# Designing a nanobody against a phosphopantetheine-binding protein: a review of the interface

## The target and the site

The target is a phosphopantetheine-binding protein from Alteromonadaceae; the sequence shown may be one domain of it. The binder is a nanobody (VHH) of 120 residues. Both chains are numbered sequentially as shown, not by an antibody scheme.

Target sequence: MERQKTFERLVQALGDAMNLPDVEISENTKLVDDLEADSVDFATILMELEEVFEIEIPDNTGEKISDATLGQITDFILKLKHEA

Starting nanobody: QVQLQESGGGLVQAGGSLRLSCAASGSISGYLETGWYRQAPGKEREFVAGIDKFRMIMYADSVKGRFTISRDNDTVYLQMNSLKPEDTAVYYCAATRPVPGSLRDHEYYWGQGTQVTVSS

Backbone model:
């Protein structure tokens, strides 16, 4: 339940921060490769996630999640929320 | 506001290399992205390479495999290898942040530009 709600909020934040291509969005969707986020989109999304989920995202996160799926990003958000 | 100053431009033969530097007066860690754009005479300014605050790196297709962007504190570098005459342009450093109250609108802060000329 928390994970599904977190995923849904992630997808909403993506739609608020960028124009999404006409593709099916799932946990297996890759933020950069499938949704074609550029570096400004990427940074904007992460800053929105910090506000929405009240977390602090590390400065080197881009190197870790540049090829991540939305499911992996959801799990990353949950980890940060529980470590706060 | 950040003030940006480029250096490292010049004249080089095709196949050669140049390293551009962009020094910031102040911290660039508060900006979404710092990157490089270029503009050739009679053409629109185009994106070359960018590195954001979370260290996501992107390149224009025309420079992938030849150019490398990096950041060390408040200095951003562009290593340009295997240069071609088509790379001749004024190269601008830019820092980007969102317009207050908007997720999609962005403000760009530009340096003065540095000329790169690649002779055949």
């Amino acid at each position: 339940m928390e994970r599904q709600k977190t995923f849904e909020r992630l997808v909403q934040a993506l739609g608020d921060a960028m124009n999404l291509p006409d593709v099916e969005i799932s946990e297996n969707t890759k933020l950069v490769d499938d949704l074609e986020a550029d570096s400004v989109d990427f940074a904007t999304i992460l800053m929105e996630l910090e506000e929405v989920f009240e977390i602090e995202i590390p400065d080197n996160t881009g190197e870790k999640i540049s090829d991540a799926t939305l499911g992996q990003i959801t799990d990353f958000i949950l980890k940060l929320k529980h470590e706060a | 506001q950040v003030q940006l100053q480029e250096s490292g431009g010049g004249l080089v033969q095709a196949g050669g290399s140049l390293r551009l530097s962009c020094a910031a007066s102040g911290s660039i860690s508060g900006y979404l992205e710092t990157g490089w754009y270029r503009q050739a005479p009679g053409k629109e300014r185009e994106f070359v390479a960018g590195i954001d605050k979370f260290r996501m790196i992107m390149y224009a297709d025309s420079v992938k495999g030849r150019f490398t962007i990096s950041r060390d504190n408040d200095t951003v570098y562009l290593q340009m290898n295997s240069l071609k005459p088509e790379d001749t342009a004024v190269y601008y450093c830019a820092a980007t942040r969102p317009v207050p109250g908007s997720l999609r609108d962005h403000e760009y802060y530009w340096g003065q530009g540095t000329q790169v000329t690649v002779s055949s």

Proteins of this family typically carry a phosphopantetheine arm on a conserved serine. The site considered here is formed mostly by helices, with loops at its edges. It combines small and greasy residues (Ala17, Val40, Ala43, Met47) with acidic ones (Asp16, Asp38, Glu48, Glu50), so a binder meets both hydrophobic surface and negative charge.

Every structure and every outcome below was computed by a structure prediction model, and none has been tested at the bench. The starting nanobody had no reliably placed binding mode, so it served as the first baseline without a contact map.

## Charged and aromatic residues in the binder's loops

Incorporating asparagine in place of Lys53 (CDR2) and alanine in place of Arg104 (CDR3) was predicted to reduce affinity, and the baseline stayed as it was. Neither the old nor the new side chains could be placed with confidence, so contacts cannot explain the result. Both mutations removed positive charge, which may matter against an acidic site.

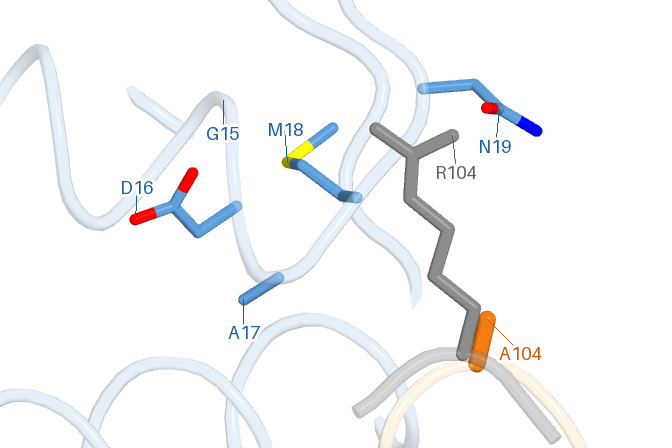
Close-up of alanine in place of the binder's Arg104, with the old side chain gray, the new one orange, and target residues Gly15, Asp16, Ala17, Met18 and Asn19 blue. These views use one predicted model apiece and draw its polar contacts as dashes; the text follows the consensus of the predictions, so the two can differ.

The next candidate, built from the same baseline, carried glycine in place of Glu33 (CDR1) and asparagine in place of Phe54 (CDR2). Toward the target, it was predicted to be the weaker binder and was set aside. Again no dependable contacts were available on either side of the change. The loss of a large aromatic side chain at 54 is one plausible cause, but the two mutations were not separated.

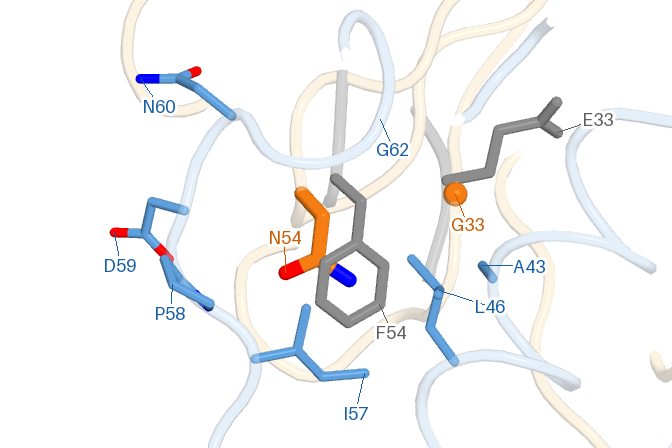
Close-up of asparagine in place of Phe54 and glycine in place of Glu33, with target residues Ala43, Leu46, Ile57, Pro58, Asp59, Asn60 and Gly62.

The binding call for asparagine in place of Asp52 (CDR2) was a predicted gain, and this candidate became the baseline. The binder now had a clear placement. The Asn52 side chain hydrogen-bonded to the backbone of the target's Ser39 and packed against Ser39 and Ala43. Asp52 had no trusted contacts for comparison, but removing a negative charge near an acidic surface probably helped.

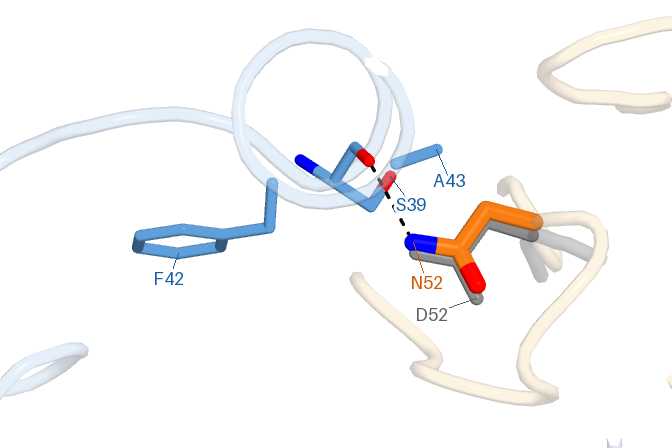
Close-up of asparagine in place of Asp52, with target residues Ser39, Phe42 and Ala43.

## CDR2 beside Ser39, CDR3 beside Asp16

Taken together, threonine in place of Asn52 and glycine in place of Arg55 (CDR2) may well bind the target less tightly than the baseline, by prediction; they were not carried forward. Thr52 still packed on the target's Ser39 and Ala43 but lost the hydrogen bond to the Ser39 backbone. Gly55 gave up Arg55's packing on the target's Asn60. Phe54 gained packing on Glu50 and a backbone-to-backbone hydrogen bond with Thr61, evidently not enough to compensate. Threonine's lack of an amide group is a likely part of the cost.

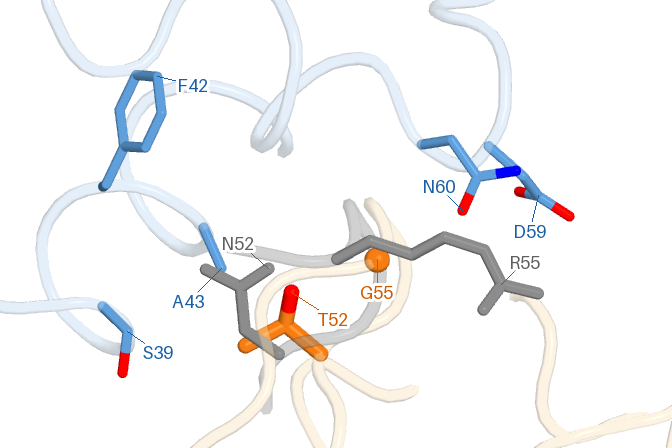
Close-up of threonine in place of Asn52 and glycine in place of Arg55, with target residues Ser39, Phe42, Ala43, Asp59 and Asn60.

The candidate with tyrosine in place of Leu103 and phenylalanine in place of Arg104, both in CDR3, was probably a much worse binder, according to the prediction. The baseline held. There, Leu103 packed on the target's Asp16, Ala17, Thr44 and Glu48, while the Arg104 side chain hydrogen-bonded to the backbone of Gly15, Asp16 and Met18 and to Asn19. With both replaced, the model no longer placed the binder reliably. The bulkier ring at 103 may fit poorly, but this pair alone cannot say.

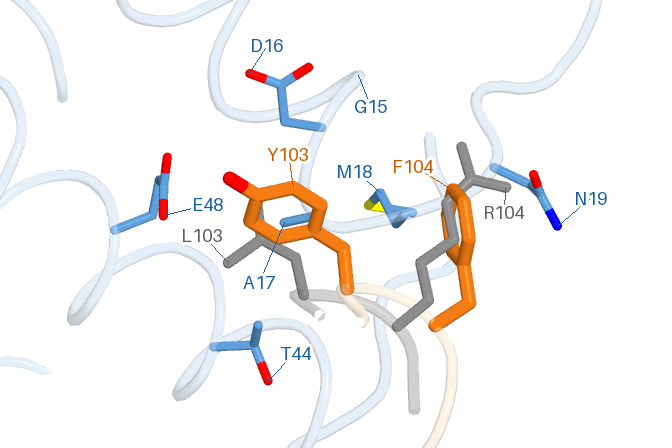
Close-up of phenylalanine in place of Arg104 and tyrosine in place of Leu103, with target residues Gly15, Asp16, Ala17, Met18, Asn19, Thr44 and Glu48.

Incorporating only phenylalanine in place of Arg104 was also predicted to reduce affinity, though less severely, and the baseline was kept. Phe104 packed on the target's Asp16 and Ala17 but made none of arginine's hydrogen bonds. Leu103 lost its packing on the same two residues. His106 gained a hydrogen bond to Thr44, and Met56 gained packing on the target's Val32. The likely reason for the loss is that a nonpolar ring cannot replace arginine's charge and hydrogen bonding.

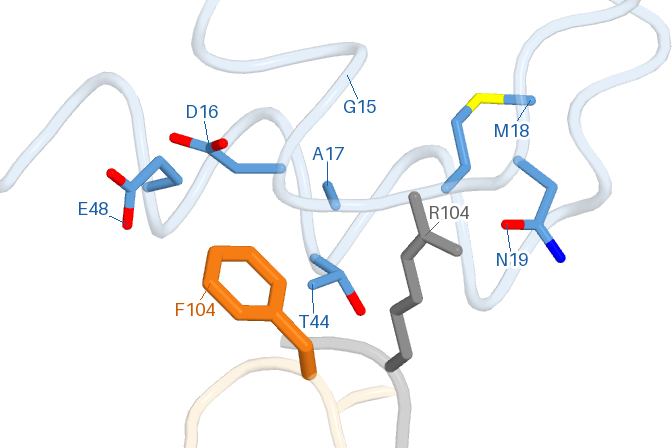
Close-up of phenylalanine in place of Arg104 alone, with target residues Gly15, Asp16, Ala17, Met18, Asn19, Thr44 and Glu48.

The candidate pairing threonine in place of Asn52 with histidine in place of Thr96 (CDR3) was built from the same baseline. Toward the target, it was predicted to be the weaker binder, and it was dropped. Thr52 again kept its packing on Ser39 and Ala43 without the backbone hydrogen bond. His96 packed on the target's Val40, as Thr96 had. Met56 gained packing on Ala43, while His106 lost its packing on Val40. The missing hydrogen bond at 52 is the plainest candidate for the cause, though histidine may have contributed.

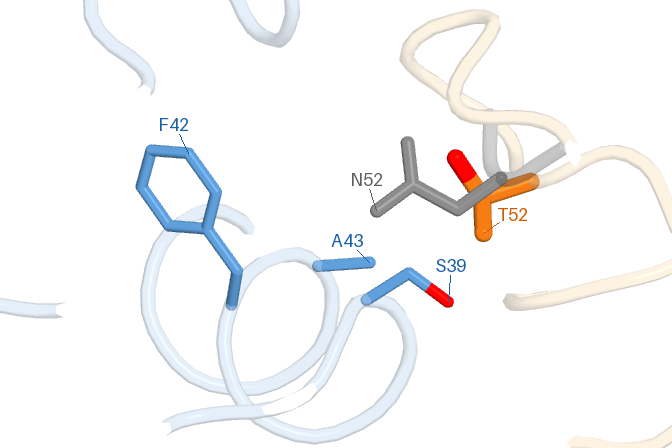
Close-up of threonine in place of Asn52, with target residues Ser39, Phe42 and Ala43.

## Position 54 and the reach of CDR3

The binding call for tyrosine in place of Phe54 and isoleucine in place of Thr96 was a predicted gain, and the pair became the baseline. Tyr54 kept phenylalanine's packing on the target's Ala43, Leu46, Met47 and Ile57 and its backbone pairing with Gly62, then added a hydrogen bond to Glu50. Ile96 still packed on Val40. His106 gained a hydrogen bond to Thr44, while Arg104 lost packing on Met18. Tyrosine's added hydroxyl probably helped, but isoleucine's share is unknown.

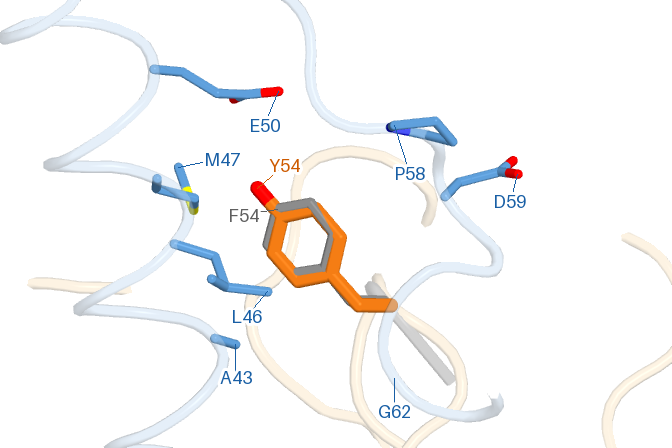
Close-up of tyrosine in place of Phe54, with target residues Ala43, Leu46, Met47, Glu50, Pro58, Asp59 and Gly62.

Taken together, glutamine in place of Asn52 and lysine in place of Leu103 may well bind the target much less tightly than the baseline, by prediction. The baseline remained. The trusted placement disappeared, and with it Asn52's hydrogen bond to the Ser39 backbone and Leu103's packing on Asp16, Ala17, Thr44 and Glu48. Exchanging a greasy side chain for a charged one at 103 may have been costly, but glutamine's extra length could also have mattered.

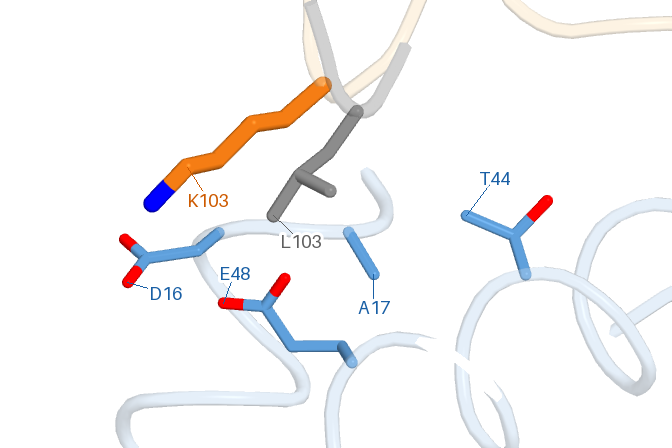
Close-up of lysine in place of Leu103, with target residues Asp16, Ala17, Thr44 and Glu48.

The candidate with serine in place of Pro98 and arginine in place of Pro100, both in CDR3, was probably a better binder, by prediction, and it became the baseline. The contacts do not explain why. Neither proline had a steady contact with the target; Ser98 only grazed Thr44, and Arg100 reached nothing consistently. His106 even lost its hydrogen bond to Thr44. Longer-range attraction between Arg100 and the acidic target is possible, but unproven.

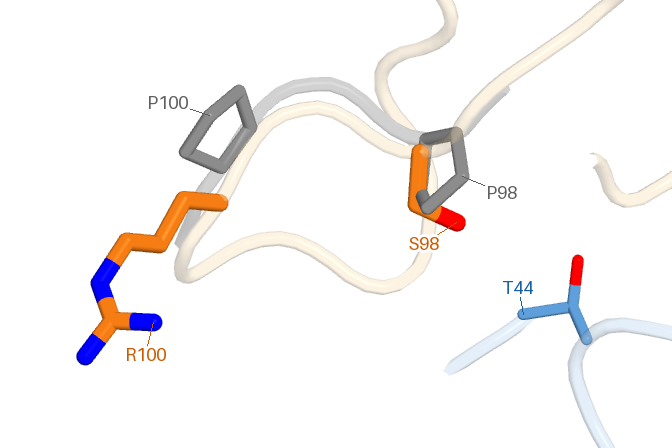
Close-up of serine in place of Pro98 and arginine in place of Pro100, with target residue Thr44.

## Position 56 and its CDR3 neighbors

Incorporating valine in place of Leu32 (CDR1) and tyrosine in place of Met56 (CDR2) was predicted to boost affinity, and both mutations entered the baseline. The binder's Val32 kept leucine's packing on Met47 but lost Ala43 and Thr44. Tyr56 kept Met56's contacts with the target's Ser39 and Phe42, gave up the target's Val32, and added Gly62 and Ser66. His106 regained its hydrogen bond to Thr44. The larger aromatic side chain at 56 is the likelier source of the gain, since position 32 lost contacts.

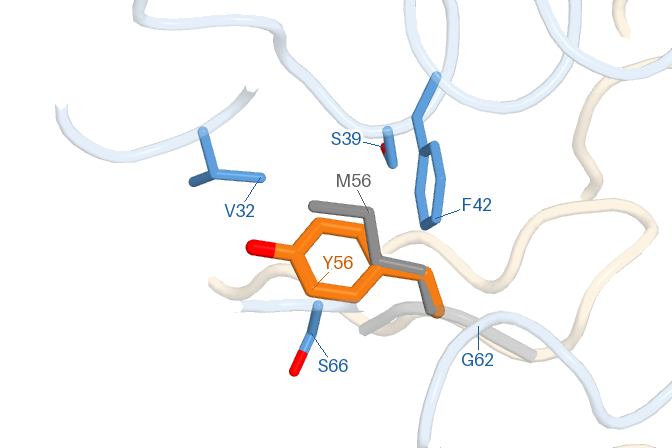
Close-up of tyrosine in place of Met56, with target residues Val32, Ser39, Phe42, Gly62 and Ser66.

The next candidate, built from that baseline, carried glutamine in place of Leu103 and tyrosine in place of Arg104. Toward the target, it was predicted to be the weaker binder, and it was not kept. Gln103 made only fleeting contact with Gly15, Asp16 and Asn19. Tyr104 packed on Ala17 and Thr44 and hydrogen-bonded to Glu48, but arginine's hydrogen bonds to the Gly15, Asp16 and Met18 backbone and to Asn19 were gone. Losing greasy packing at 103 and positive charge at 104 probably outweighed the new contacts.

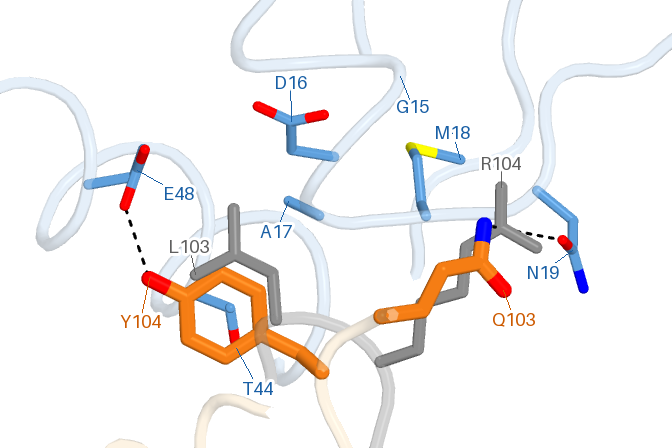
Close-up of tyrosine in place of Arg104 and glutamine in place of Leu103, with target residues Gly15, Asp16, Ala17, Met18, Asn19, Thr44 and Glu48.

The binding call for phenylalanine in place of Tyr56 and tyrosine in place of His106 was a large predicted loss, so the baseline stood. Phe56 lost packing on Gly62 but touched the target's Val32. Tyr106 kept the hydrogen bond to Thr44 and packed on both Val40 and Thr44. Elsewhere, Tyr54 lost its hydrogen bond to the Met47 backbone, while Glu33 gained one to the Val40 backbone. These modest changes do not account for so large a drop.

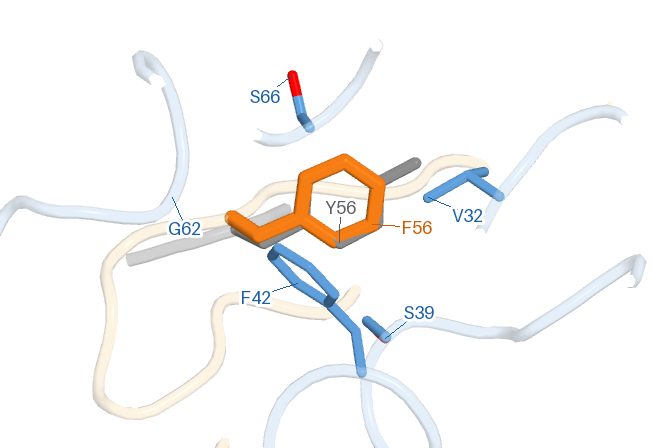
Close-up of phenylalanine in place of Tyr56, with target residues Val32, Ser39, Phe42, Gly62 and Ser66.

Taken together, alanine in place of Tyr56 and isoleucine in place of Leu103 may well bind the target far less tightly than the baseline, by prediction, and were rejected. Ala56 retained only the packing on Phe42, losing Ser39, Gly62 and Ser66. Ile103 kept Ala17, Thr44 and Glu48 but lost Asp16. Tyr54 again lost its hydrogen bond to the Met47 backbone. The sharp reduction in size at 56 is a reasonable explanation, although the change at 103 was not tested separately.

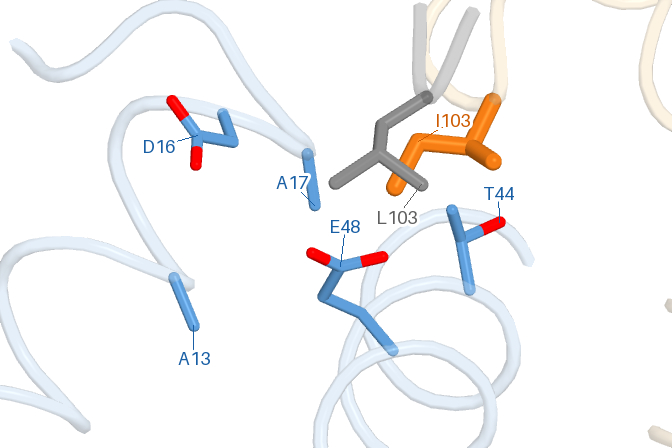
Close-up of isoleucine in place of Leu103, with target residues Ala13, Asp16, Ala17, Thr44 and Glu48.

## Positions 33, 54 and 103

The candidate with isoleucine in place of Tyr54 and threonine in place of Leu103 was probably a much worse binder, by prediction, and the baseline was unchanged. Tyr54 had packed on Ala43, Leu46, Met47 and Ile57 and hydrogen-bonded to Glu50 and the Met47 backbone; Leu103 had filled its place near Ala17. Neither replacement could be located reliably. Isoleucine offers neither an aromatic ring nor a hydroxyl, a likely but unisolated cause.

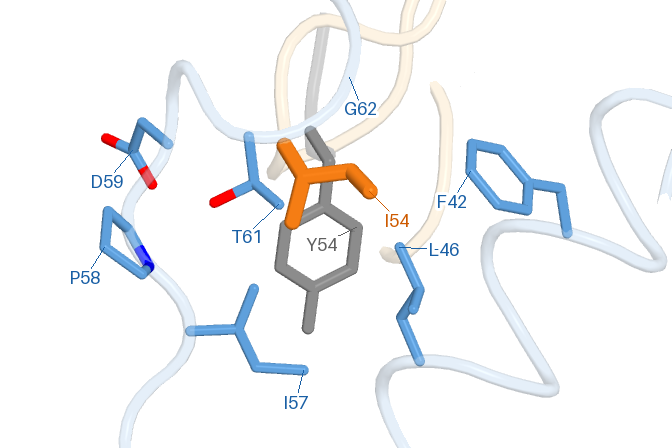
Close-up of isoleucine in place of Tyr54, with target residues Phe42, Leu46, Ile57, Pro58, Asp59, Thr61 and Gly62.

Incorporating leucine in place of Glu33 and phenylalanine in place of Tyr54 was predicted to reduce affinity greatly, and the baseline was retained. Glu33 had hydrogen-bonded to the target's Ser39 and packed on Val40, while Tyr54 had bonded to Glu50. The new candidate had no trustworthy placement. Both mutations removed polar groups that had been bonded to the target, which probably hurt. Phe54 had been tolerated in an earlier baseline, so leucine at 33 may carry much of the blame.

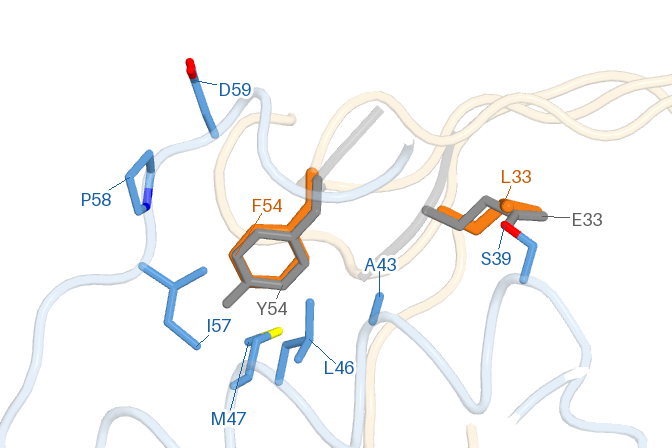
Close-up of phenylalanine in place of Tyr54 and leucine in place of Glu33, with target residues Ser39, Ala43, Leu46, Met47, Ile57, Pro58 and Asp59.

## The assembled interface

The overall best was the candidate that introduced Val32 and Tyr56. It also carried Asn52, Tyr54, Ile96, Ser98 and Arg100 from earlier gains, and it was predicted to bind far better than the starting nanobody.

Final nanobody: QVQLQESGGGLVQAGGSLRLSCAASGSISGYVETGWYRQAPGKEREFVAGINKYRYIMYADSVKGRFTISRDNDTVYLQMNSLKPEDTAVYYCAAIRSVRGSLRDHEYYWGQGTQVTVSS

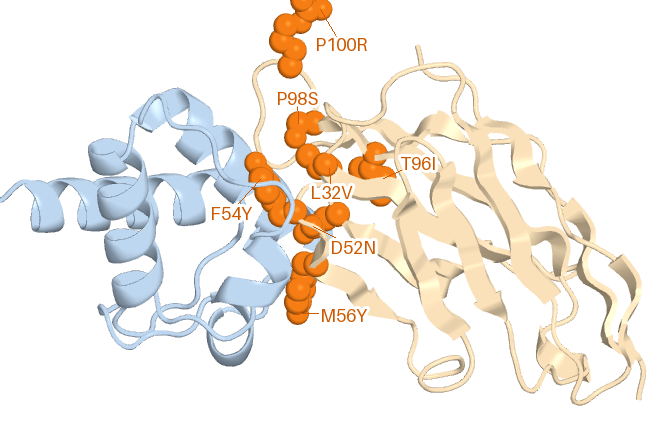
The whole final complex, with the target pale blue, the binder pale orange, and the side chains that differ from the start shown as orange spheres.

## What this target wants from a binder

The predictions favor a CDR2 that is polar at 52 and aromatic at 54 and 56. Asparagine suits position 52, where it bonds to the target's Ser39 backbone. Aspartate was worse in a direct comparison; threonine and glutamine appeared only in losing pairs. Tyrosine is favored at 54, where it combines packing around Met47 with a hydrogen bond to Glu50, and at 56, where it covers Phe42 and its neighbors. Small or purely aliphatic replacements there look risky, though all were tested in pairs.

In CDR3, arginine at 104 has the clearest support: phenylalanine alone weakened the predicted binding, and alanine and tyrosine appeared in weaker pairs. Leucine at 103 suits the patch around Ala17 and Thr44; every tested replacement there came in a losing pair, so its individual worth is less certain. Isoleucine at 96 and histidine at 106 fit beside Val40, with the histidine also bonding to Thr44. The benefit of Ser98 and Arg100 remains unexplained by contacts.

In CDR1, glutamate at 33 is worth keeping for its hydrogen bond to Ser39, so negative charge is not unwelcome everywhere. Overall, the predictions advise against stripping away the arginine at 104, placing a negative charge at 52, or trading away several anchoring side chains at once.